Variants of an antibody Fv against the ALOX15 PLAT domain

A loop tyrosine, with a leucine beside it, marked the binding site on the PLAT domain of polyunsaturated fatty acid lipoxygenase ALOX15 from Pongo abelii. The site was made mostly of loops and also held several acidic side chains and a tryptophan on a strand. All structures were computed, and each outcome came from comparing predicted interfaces rather than from measurement.

Target sequence: GLYRIRVSTGASLYAGSNNQVQLWLVGQHGEAALGTRLWPARGKETELKVEVPEYLGPLLFVKLRKRHLLTDDAWFCNWISVQGPGAGDEVRFPCYRWVEGNGVLSLPEGTGR

Starting Fv: VH: QVQLQESGPGLVKPSETLSLTCTVSGFTSKYYYDHWVRQAPGKGLEWLGVIESKKNPSYNTPFTSRLTISVDTSKNQFSLKLSSVTAADTAVYYCARVYVLSSEHWGQGTLVTVSS VL: EIVLTQSPDFQSVTPKEKVTITCRASQSVDGNLHWYQQKPDQSPKLLIKHANILDSGIPSRFSGSGSGTDFTLTINSLEAEDAATYYCQQTATTLPTFGQGTKLEIK

The two are predicted to dock like this:
Amino acid sequence: GLYRIRVSTGASLYAGSNNQVQLWLVGQHGEAALGTRLWPARGKETELKVEVPEYLGPLLFVKLRKRHLLTDDAWFCNWISVQGPGAGDEVRFPCYRWVEGNGVLSLPEGTGR
Amino acid sequence: QVQLQESGPGLVKPSETLSLTCTVSGFTSKYYYDHWVRQAPGKGLEWLGVIESKKNPSYNTPFTSRLTISVDTSKNQFSLKLSSVTAADTAVYYCARVYVLSSEHWGQGTLVTVSS
Amino acid sequence: EIVLTQSPDFQSVTPKEKVTITCRASQSVDGNLHWYQQKPDQSPKLLIKHANILDSGIPSRFSGSGSGTDFTLTINSLEAEDAATYYCQQTATTLPTFGQGTKLEIK
Repeated sequence: GLYRIRVSTGASLYAGSNNQVQLWLVGQHGEAALGTRLWPARGKETELKVEVPEYLGPLLFVKLRKRHLLTDDAWFCNWISVQGPGAGDEVRFPCYRWVEGNGVLSLPEGTGR
Repeated sequence: QVQLQESGPGLVKPSETLSLTCTVSGFTSKYYYDHWVRQAPGKGLEWLGVIESKKNPSYNTPFTSRLTISVDTSKNQFSLKLSSVTAADTAVYYCARVYVLSSEHWGQGTLVTVSS
Repeated sequence: EIVLTQSPDFQSVTPKEKVTITCRASQSVDGNLHWYQQKPDQSPKLLIKHANILDSGIPSRFSGSGSGTDFTLTINSLEAEDAATYYCQQTATTLPTFGQGTKLEIK
């Protein structure tokens, strides 16, 4: 089904990144890497609409990876929200930390409606 | 090792334009923020402006009409122009480059005196 | 504009003592608060970045704490070379500001 994803980047001077960010949705019944990449802009909510053919069930985590080839550009991520297919409820995954390097970061579900 | 050096005239006449260049040498990387900061004699630090890696600069509010920050990436330099100077603009001027969460580097500072 | 107010403005201290300097922001800066040391006739030197991260090469006697509007720089067992002026800086917006400074002298 079609998922609507919003990625909130901090508004502070250094918060944005010119590095590419990849996302995964992890549900009770499966995990999907999203085919779309994003470049987080300071003070912005970046919206993605992504078709996910896999059945995931209720979401547990969002994974993210900020990637760079040669130059790391740190990113301050506030949160990621995901709205499942149809008019489903929006689920928010708090981050509120600096994302550096090439590692995968897992964000558990929060209740920050 | 990253090094920054300010250069420009040390004496500027009132009403003229103060012009400084910061030259960055040593290891560099693609994404950074370049700042200008000044300090009047016996006073605290005053932030003037920042430019993010070839993007549009952001200036401190009192300086928006007088200040221009620019970059010359081919020479690894960034510059400051402050127009219509008065004695109140006498200060040590510092340049700084920030590689976020990695390293931060400052020039040694250069005194600019505004006097007739 | 976010105003940073440091306390105290000046402090005369004895070596080996614990020193605490505070910085209060006029509105929340979250964790975007940094501490600098400046000795006479020198450029500022970054000590603590993002409230509590010690910059590379800075002695472990320095530490930072706080979030939001209230921040503290601590020097645990002061050394004579720590005599300097200390500034906080916020980068919570595209208009960074510095505090007014705190001067430390050694008795």

Numbering runs sequentially along each chain, not by an antibody scheme. Binder residues are marked VH or VL, and unmarked residues belong to the target.

At the start, target Y14 lay against VH Y33, VH V98, VH V100 and VL T91 and made a hydrogen bond with VH H35. CDR-H1 faced the loop carrying T71 and D73, while CDR-H3 reached A74, W98 and E100. Each mutant was built on the best design so far, called the working design, and compared with it.

1. Carrying T to R at position 93 of VL, the binder was predicted to bind less well than the starting design. Both side chains at this CDR-L3 position only grazed A11, S12 and L13. The losses lay elsewhere: neighbouring VL T94 came away from L13 and R42, and VH E52 lost its salt bridge to R42. An added positive charge may have unsettled that target arginine. The swap was dropped.

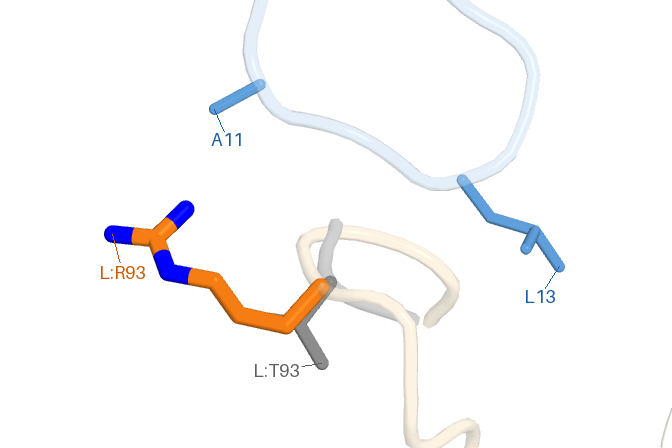
T to R at position 93 of VL, with the old side chain gray, the new one orange and target A11 and L13 blue. Only one of the repeated predictions is pictured each time, with dashes for its possible hydrogen bonds; a bond that most other predictions lack is treated as absent in the text.

2. With Y to R at position 31 and V to P at position 100, both in VH, the modelled binder appeared to hold the target more tightly. In CDR-H1, the tyrosine had rested against N18, T71 and D73. The arginine formed a salt bridge with D73 and hydrogen bonds to the backbones of Y14, G16 and A74. In CDR-H3, proline kept the valine's contact with Y14 but gave up A74 and W98, and the bridge from VH E52 to R42 also went. Charge pairing and a stiffer loop were both plausible benefits, but their shares could not be separated. Both swaps entered the working design.

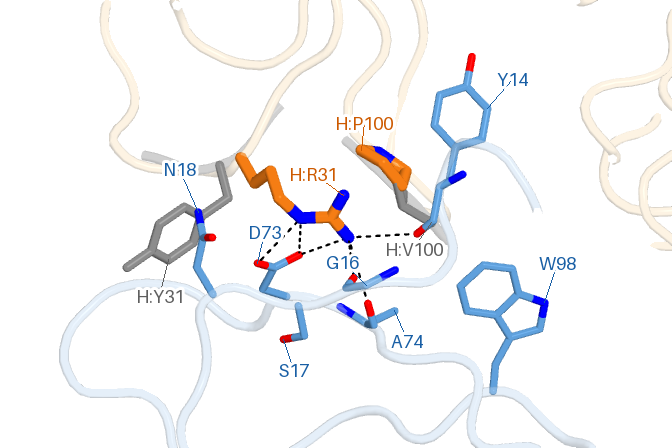
Y to R at position 31 and V to P at position 100 of VH, with target Y14, G16, N18, D73, A74 and W98.

3. Modelling S to E at position 29 and K to S at position 30, both in VH, suggested slightly poorer binding. The glutamate settled against T71, which the old serine had only brushed, and the new serine replaced the lysine's packing on T71 with a hydrogen bond. However, VH R31 traded its bonds to the Y14 and A74 backbones for one to N18, VH Y33 lost a bond to the L13 backbone, and VH K55 approached the like-charged R42. These shifts may have outweighed the local gains in CDR-H1. The pair was not kept.

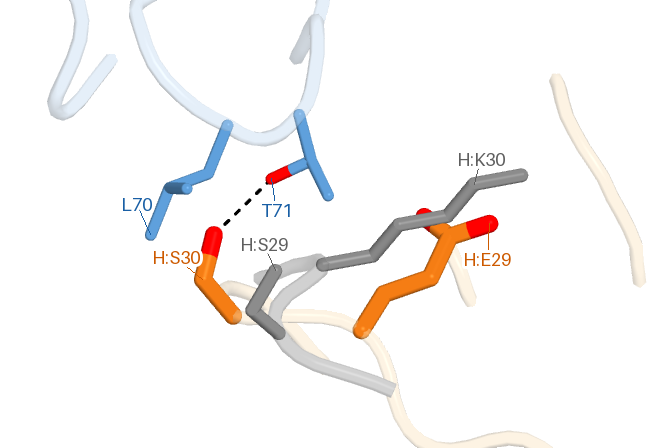
S to E at position 29 and K to S at position 30 of VH, beside target L70 and T71.

4. Carrying K to N at position 30 of VH, the binder was predicted to bind about as well as the working design. Contact with T71 gave way to a hydrogen bond from the asparagine's backbone to N18. VH F27 gained contact with L70 and VH R31 with G16 and S17, while VH R31 lost its bond to A74 and VH L101 left E100. Gains and losses seemed to cancel, and the lysine stayed.

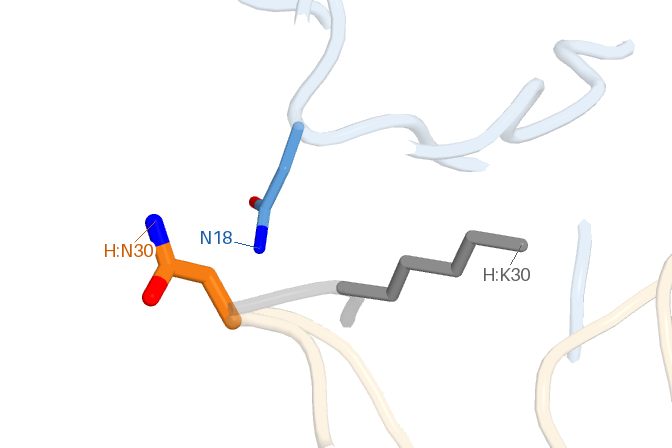
K to N at position 30 of VH near target N18, with the old binder laid onto the new pose.

5. With N to A at position 32 of VL, the binder was expected to hold the target less tightly. The CDR-L1 asparagine had made a hydrogen bond to S12, which alanine's methyl group could not replace. New contacts from VH to T71, L13 and N18 apparently did not make up for it, so the asparagine was retained.

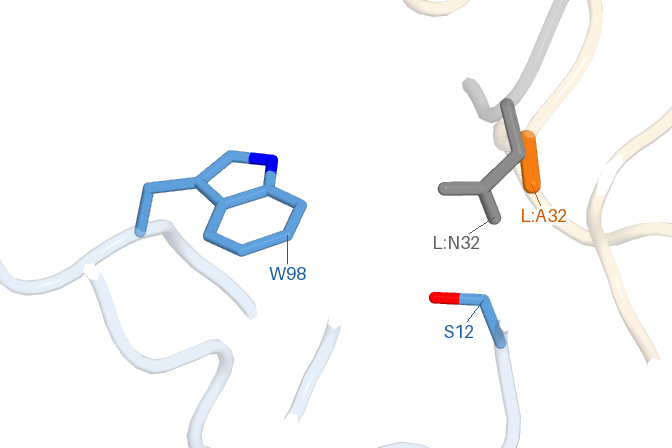
N to A at position 32 of VL, with target S12 and W98.

6. Modelling R to K at position 31 and S to K at position 102, both in VH, suggested better binding. VH K31 kept the salt bridge to D73, though not the arginine's bonds to the target backbone. In CDR-H3, where the serine had made no lasting contact, VH K102 formed salt bridges with D72 and E100. VH E52 also regained R42. Pairing more of the acidic surface was a likely reason for the gain, although neither swap was tested alone. Both were carried forward.

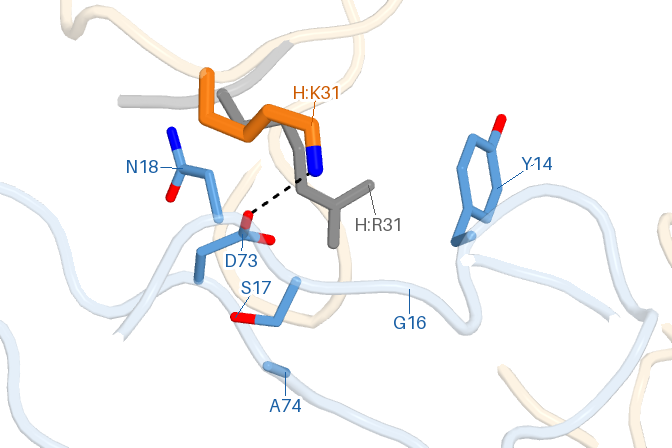
R to K at position 31 of VH, with target Y14, G16, N18, D73 and A74.

7. Carrying K to H at position 31 of VH and A to T at position 92 of VL, the binder fell below the working design in predicted binding. Histidine touched N18 and made a hydrogen bond to D73, but the salt bridge was gone, as expected for a mostly neutral side chain. The CDR-L3 threonine, like the alanine, only skimmed A11, S12 and L13, while adjacent VL T91 lost its packing against L13. Either swap could have been responsible, and neither was kept.

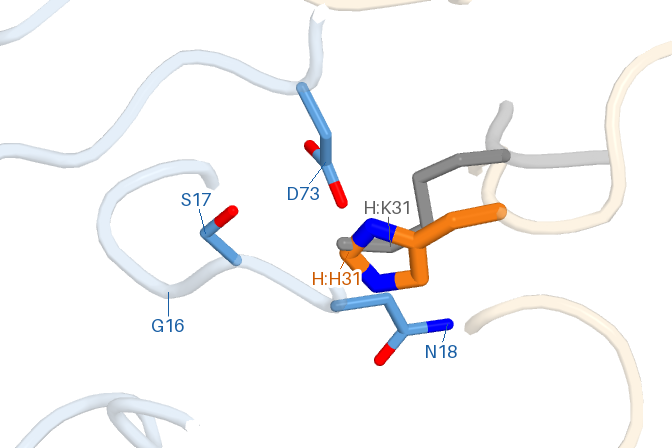
K to H at position 31 of VH, with target G16, S17, N18 and D73.

8. With S to L at position 29 of VH, predicted binding was probably weaker. Leucine leaned on T71 as the serine had, so its bulk brought no new partner. Despite small gains at G16 and S12, the bridges from VH K102 to E100 and from VH E52 to R42 were lost, as was the packing of VL T91 against L13. Any cost may therefore have been indirect. The working design was unchanged.

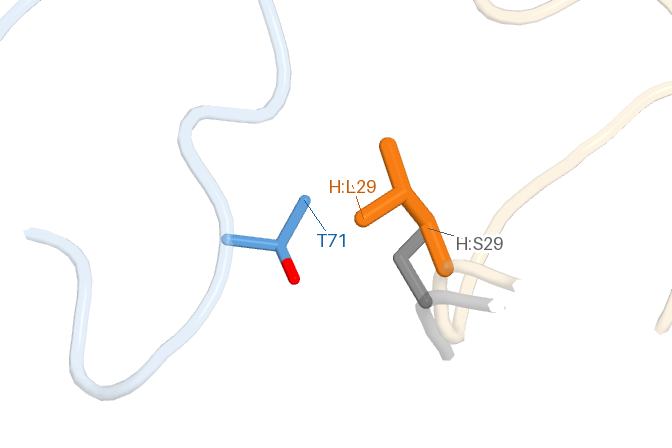
S to L at position 29 of VH, beside target T71.

9. Modelling S to E at position 29 of VH, this time alone, suggested better binding. Glutamate turned simple contact with T71 into a hydrogen bond, a natural role for a carboxylate beside a threonine. VH Y99 also came to lie against T71 and D72 and bonded to the D72 backbone. This broader hold on the loop seemed to outweigh losing the bridge from VH E52 to R42, and the swap was kept. Mutant 3 had included the same swap with a partner and in an earlier background, which showed why a pair's result cannot be assigned to each member.

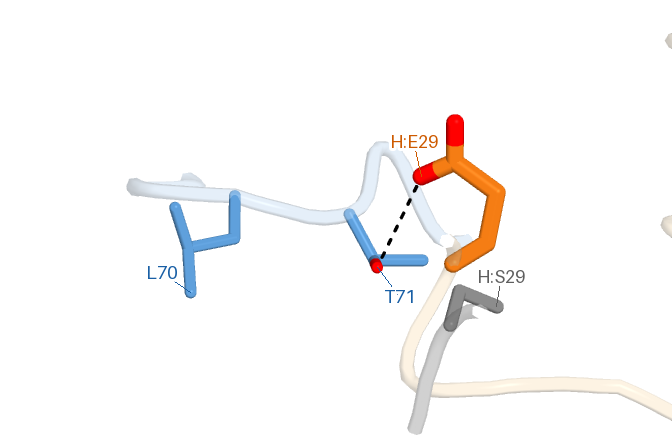
S to E at position 29 of VH, beside target L70 and T71.

10. Carrying L to W at position 101 of VH, the binder was predicted to bind less well than the working design. The CDR-H3 leucine had fitted against A74, W98 and E100. Tryptophan kept W98 and reached Y14 but left the other two. VL T91 came off Y14, and the bonds from VL N32 to S12 and VH K30 to T71 broke, suggesting that the large ring crowded the interface. Leucine stayed.

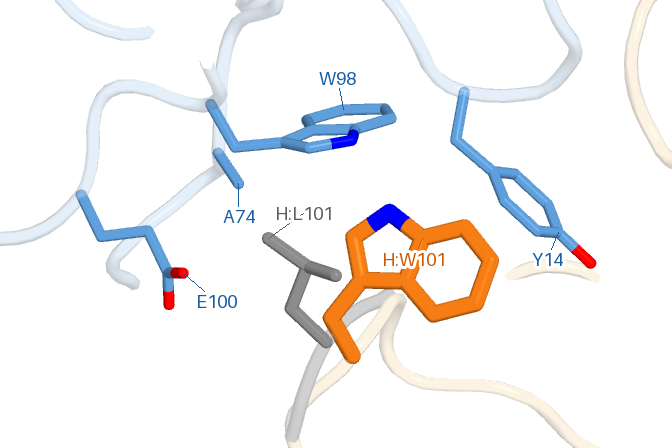
L to W at position 101 of VH, with target Y14, A74, W98 and E100.

11. With K to Q at position 31 of VH and H to G at position 50 of VL, the modelled binder appeared to hold the target far less tightly. Glutamine bonded to N18 and touched T71 and D73, but had no charge for a salt bridge. Glycine removed the CDR-L2 ring that had rested on W98. VL N32 also lost its bond to S12, and VH E52 came close to the like-charged D73. Weakening two separate parts of the interface may explain the size of the drop. Both swaps were discarded.

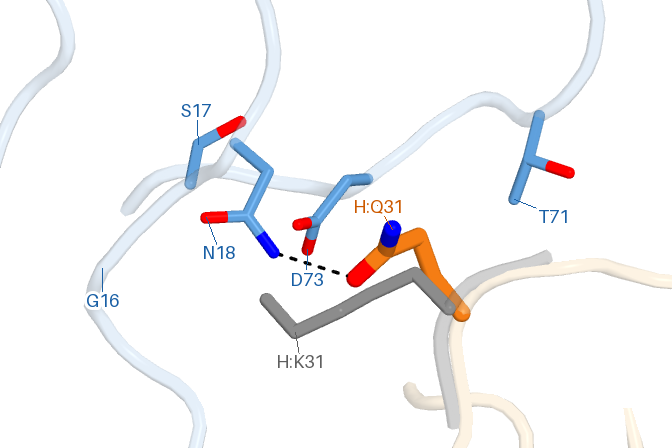
K to Q at position 31 of VH, with target G16, S17, N18, T71 and D73.

12. Modelling E to Q at position 29 of VH suggested poorer binding. The amide still touched T71, but the hydrogen bond vanished and VH Y99 let go of T71 and D72, while VH E52 regained R42. This reversed the contact changes of mutant 9. Since glutamine and glutamate are nearly the same size, the carboxylate itself seemed to matter, and glutamate was retained.

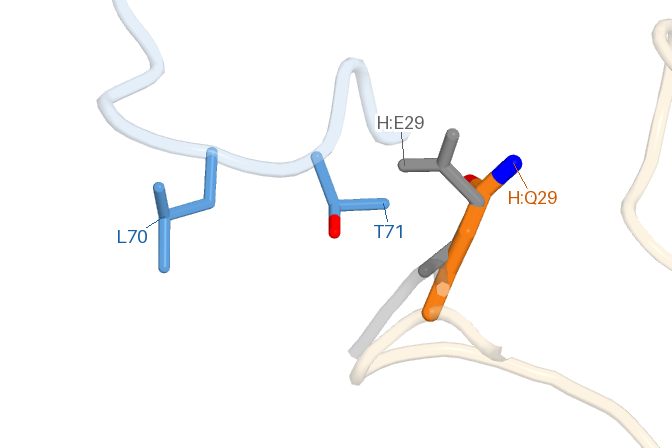
E to Q at position 29 of VH, beside target L70 and T71.

13. Carrying Y to R at position 99 of VH and T to Q at position 94 of VL, the binder had weaker predicted binding than the working design. Arginine preserved the bond to the D72 backbone but lost the aromatic ring's packing against T71 and D72, and it formed no salt bridge. In CDR-L3, glutamine exchanged contact with L13 for a hydrogen bond to R42. VH L101 also left A74, and VL N32 lost its bond to S12. The new contacts apparently did not repay these losses, and the pair was dropped.

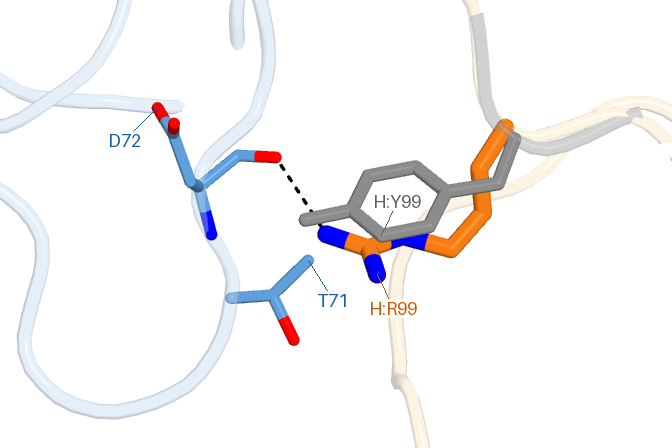
Y to R at position 99 of VH, with target T71 and D72.

14. With T to D at position 94 of VL, the binder was expected to hold the target less tightly. Aspartate gained a salt bridge to R42 and gave up the threonine's contact with L13, with no other contacts changing. Covering the leucine was apparently worth more than this charge pair, perhaps because charged groups must shed water to meet. Threonine stayed.

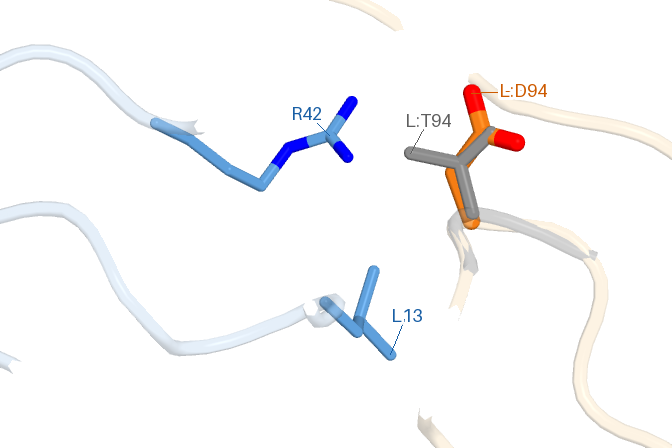
T to D at position 94 of VL, with target L13 and R42.

15. Modelling T to S at position 28 and K to S at position 30, both in VH, suggested poorer binding. Neither side chain at position 28 engaged the target consistently. VH S30 kept the backbone bond to T71 and added another hydrogen bond there, but lost the lysine's contact with L70. Meanwhile VH E29 lost its own bond to T71, and VH Y99 lost its contact with T71 and its bond to D72. The serine may have competed with the glutamate, though it was never tested alone. Neither swap was kept.

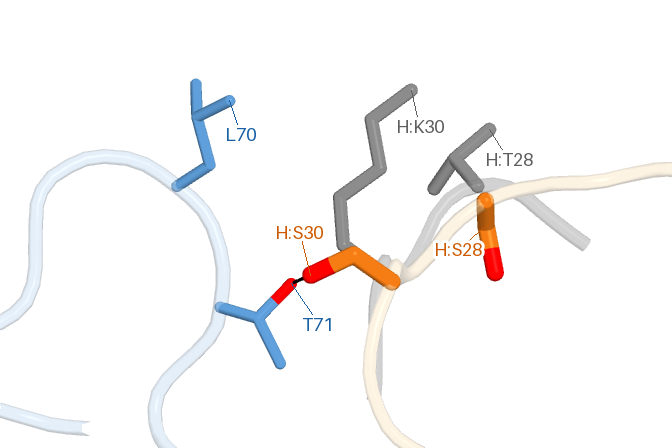
T to S at position 28 and K to S at position 30 of VH, beside target L70 and T71.

The best design overall was mutant 9, whose predicted binding was far better than that of the start, with moderate confidence in its modelled interface. Its swaps were all in VH: S to E at position 29, Y to K at position 31, V to P at position 100 and S to K at position 102.

Final Fv: VH: QVQLQESGPGLVKPSETLSLTCTVSGFTEKKYYDHWVRQAPGKGLEWLGVIESKKNPSYNTPFTSRLTISVDTSKNQFSLKLSSVTAADTAVYYCARVYPLKSEHWGQGTLVTVSS VL: EIVLTQSPDFQSVTPKEKVTITCRASQSVDGNLHWYQQKPDQSPKLLIKHANILDSGIPSRFSGSGSGTDFTLTINSLEAEDAATYYCQQTATTLPTFGQGTKLEIK

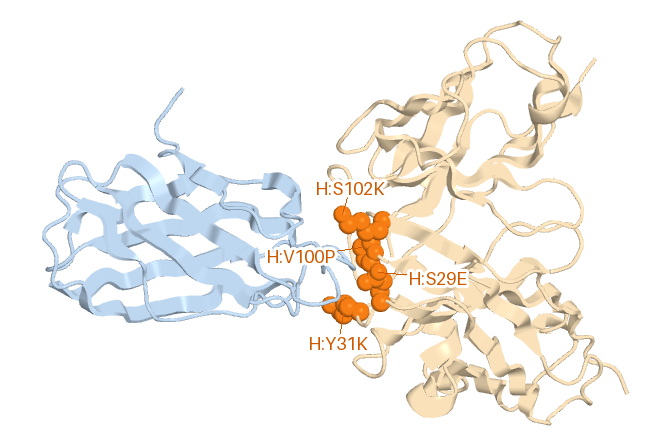
The whole final complex, with the target pale blue, the binder pale orange and side chains that differ from the start as orange spheres.

The predictions favored a binder that enclosed Y14 and met the target's acidic residues with positive charge. VH Y33, VH V98, VH P100 and VL T91 surrounded the tyrosine, and VH H35 supplied its hydrogen bond. Lysine at VH position 31 paired with D73, and lysine at VH position 102 with D72 and E100, although the evidence for both lysines and for the proline came from paired swaps. Beside T71, glutamate at VH position 29 was preferred to serine, glutamine and probably leucine, and it came with aromatic packing from VH Y99. The favored design also kept leucine at VH position 101 and histidine at VL position 50 against W98, asparagine at VL position 32 bonded to S12, and threonine at VL position 94 against L13.

The predictions argued against tryptophan at VH position 101, arginine at VL position 93 and alanine at VL position 32. From paired swaps only, they also disfavored a neutral residue at VH position 31, serine at VH position 30, arginine at VH position 99 and glycine at VL position 50. Salt bridges to R42 appeared in both better and worse mutants, and the predictions did not favor giving up contact with L13 to gain one.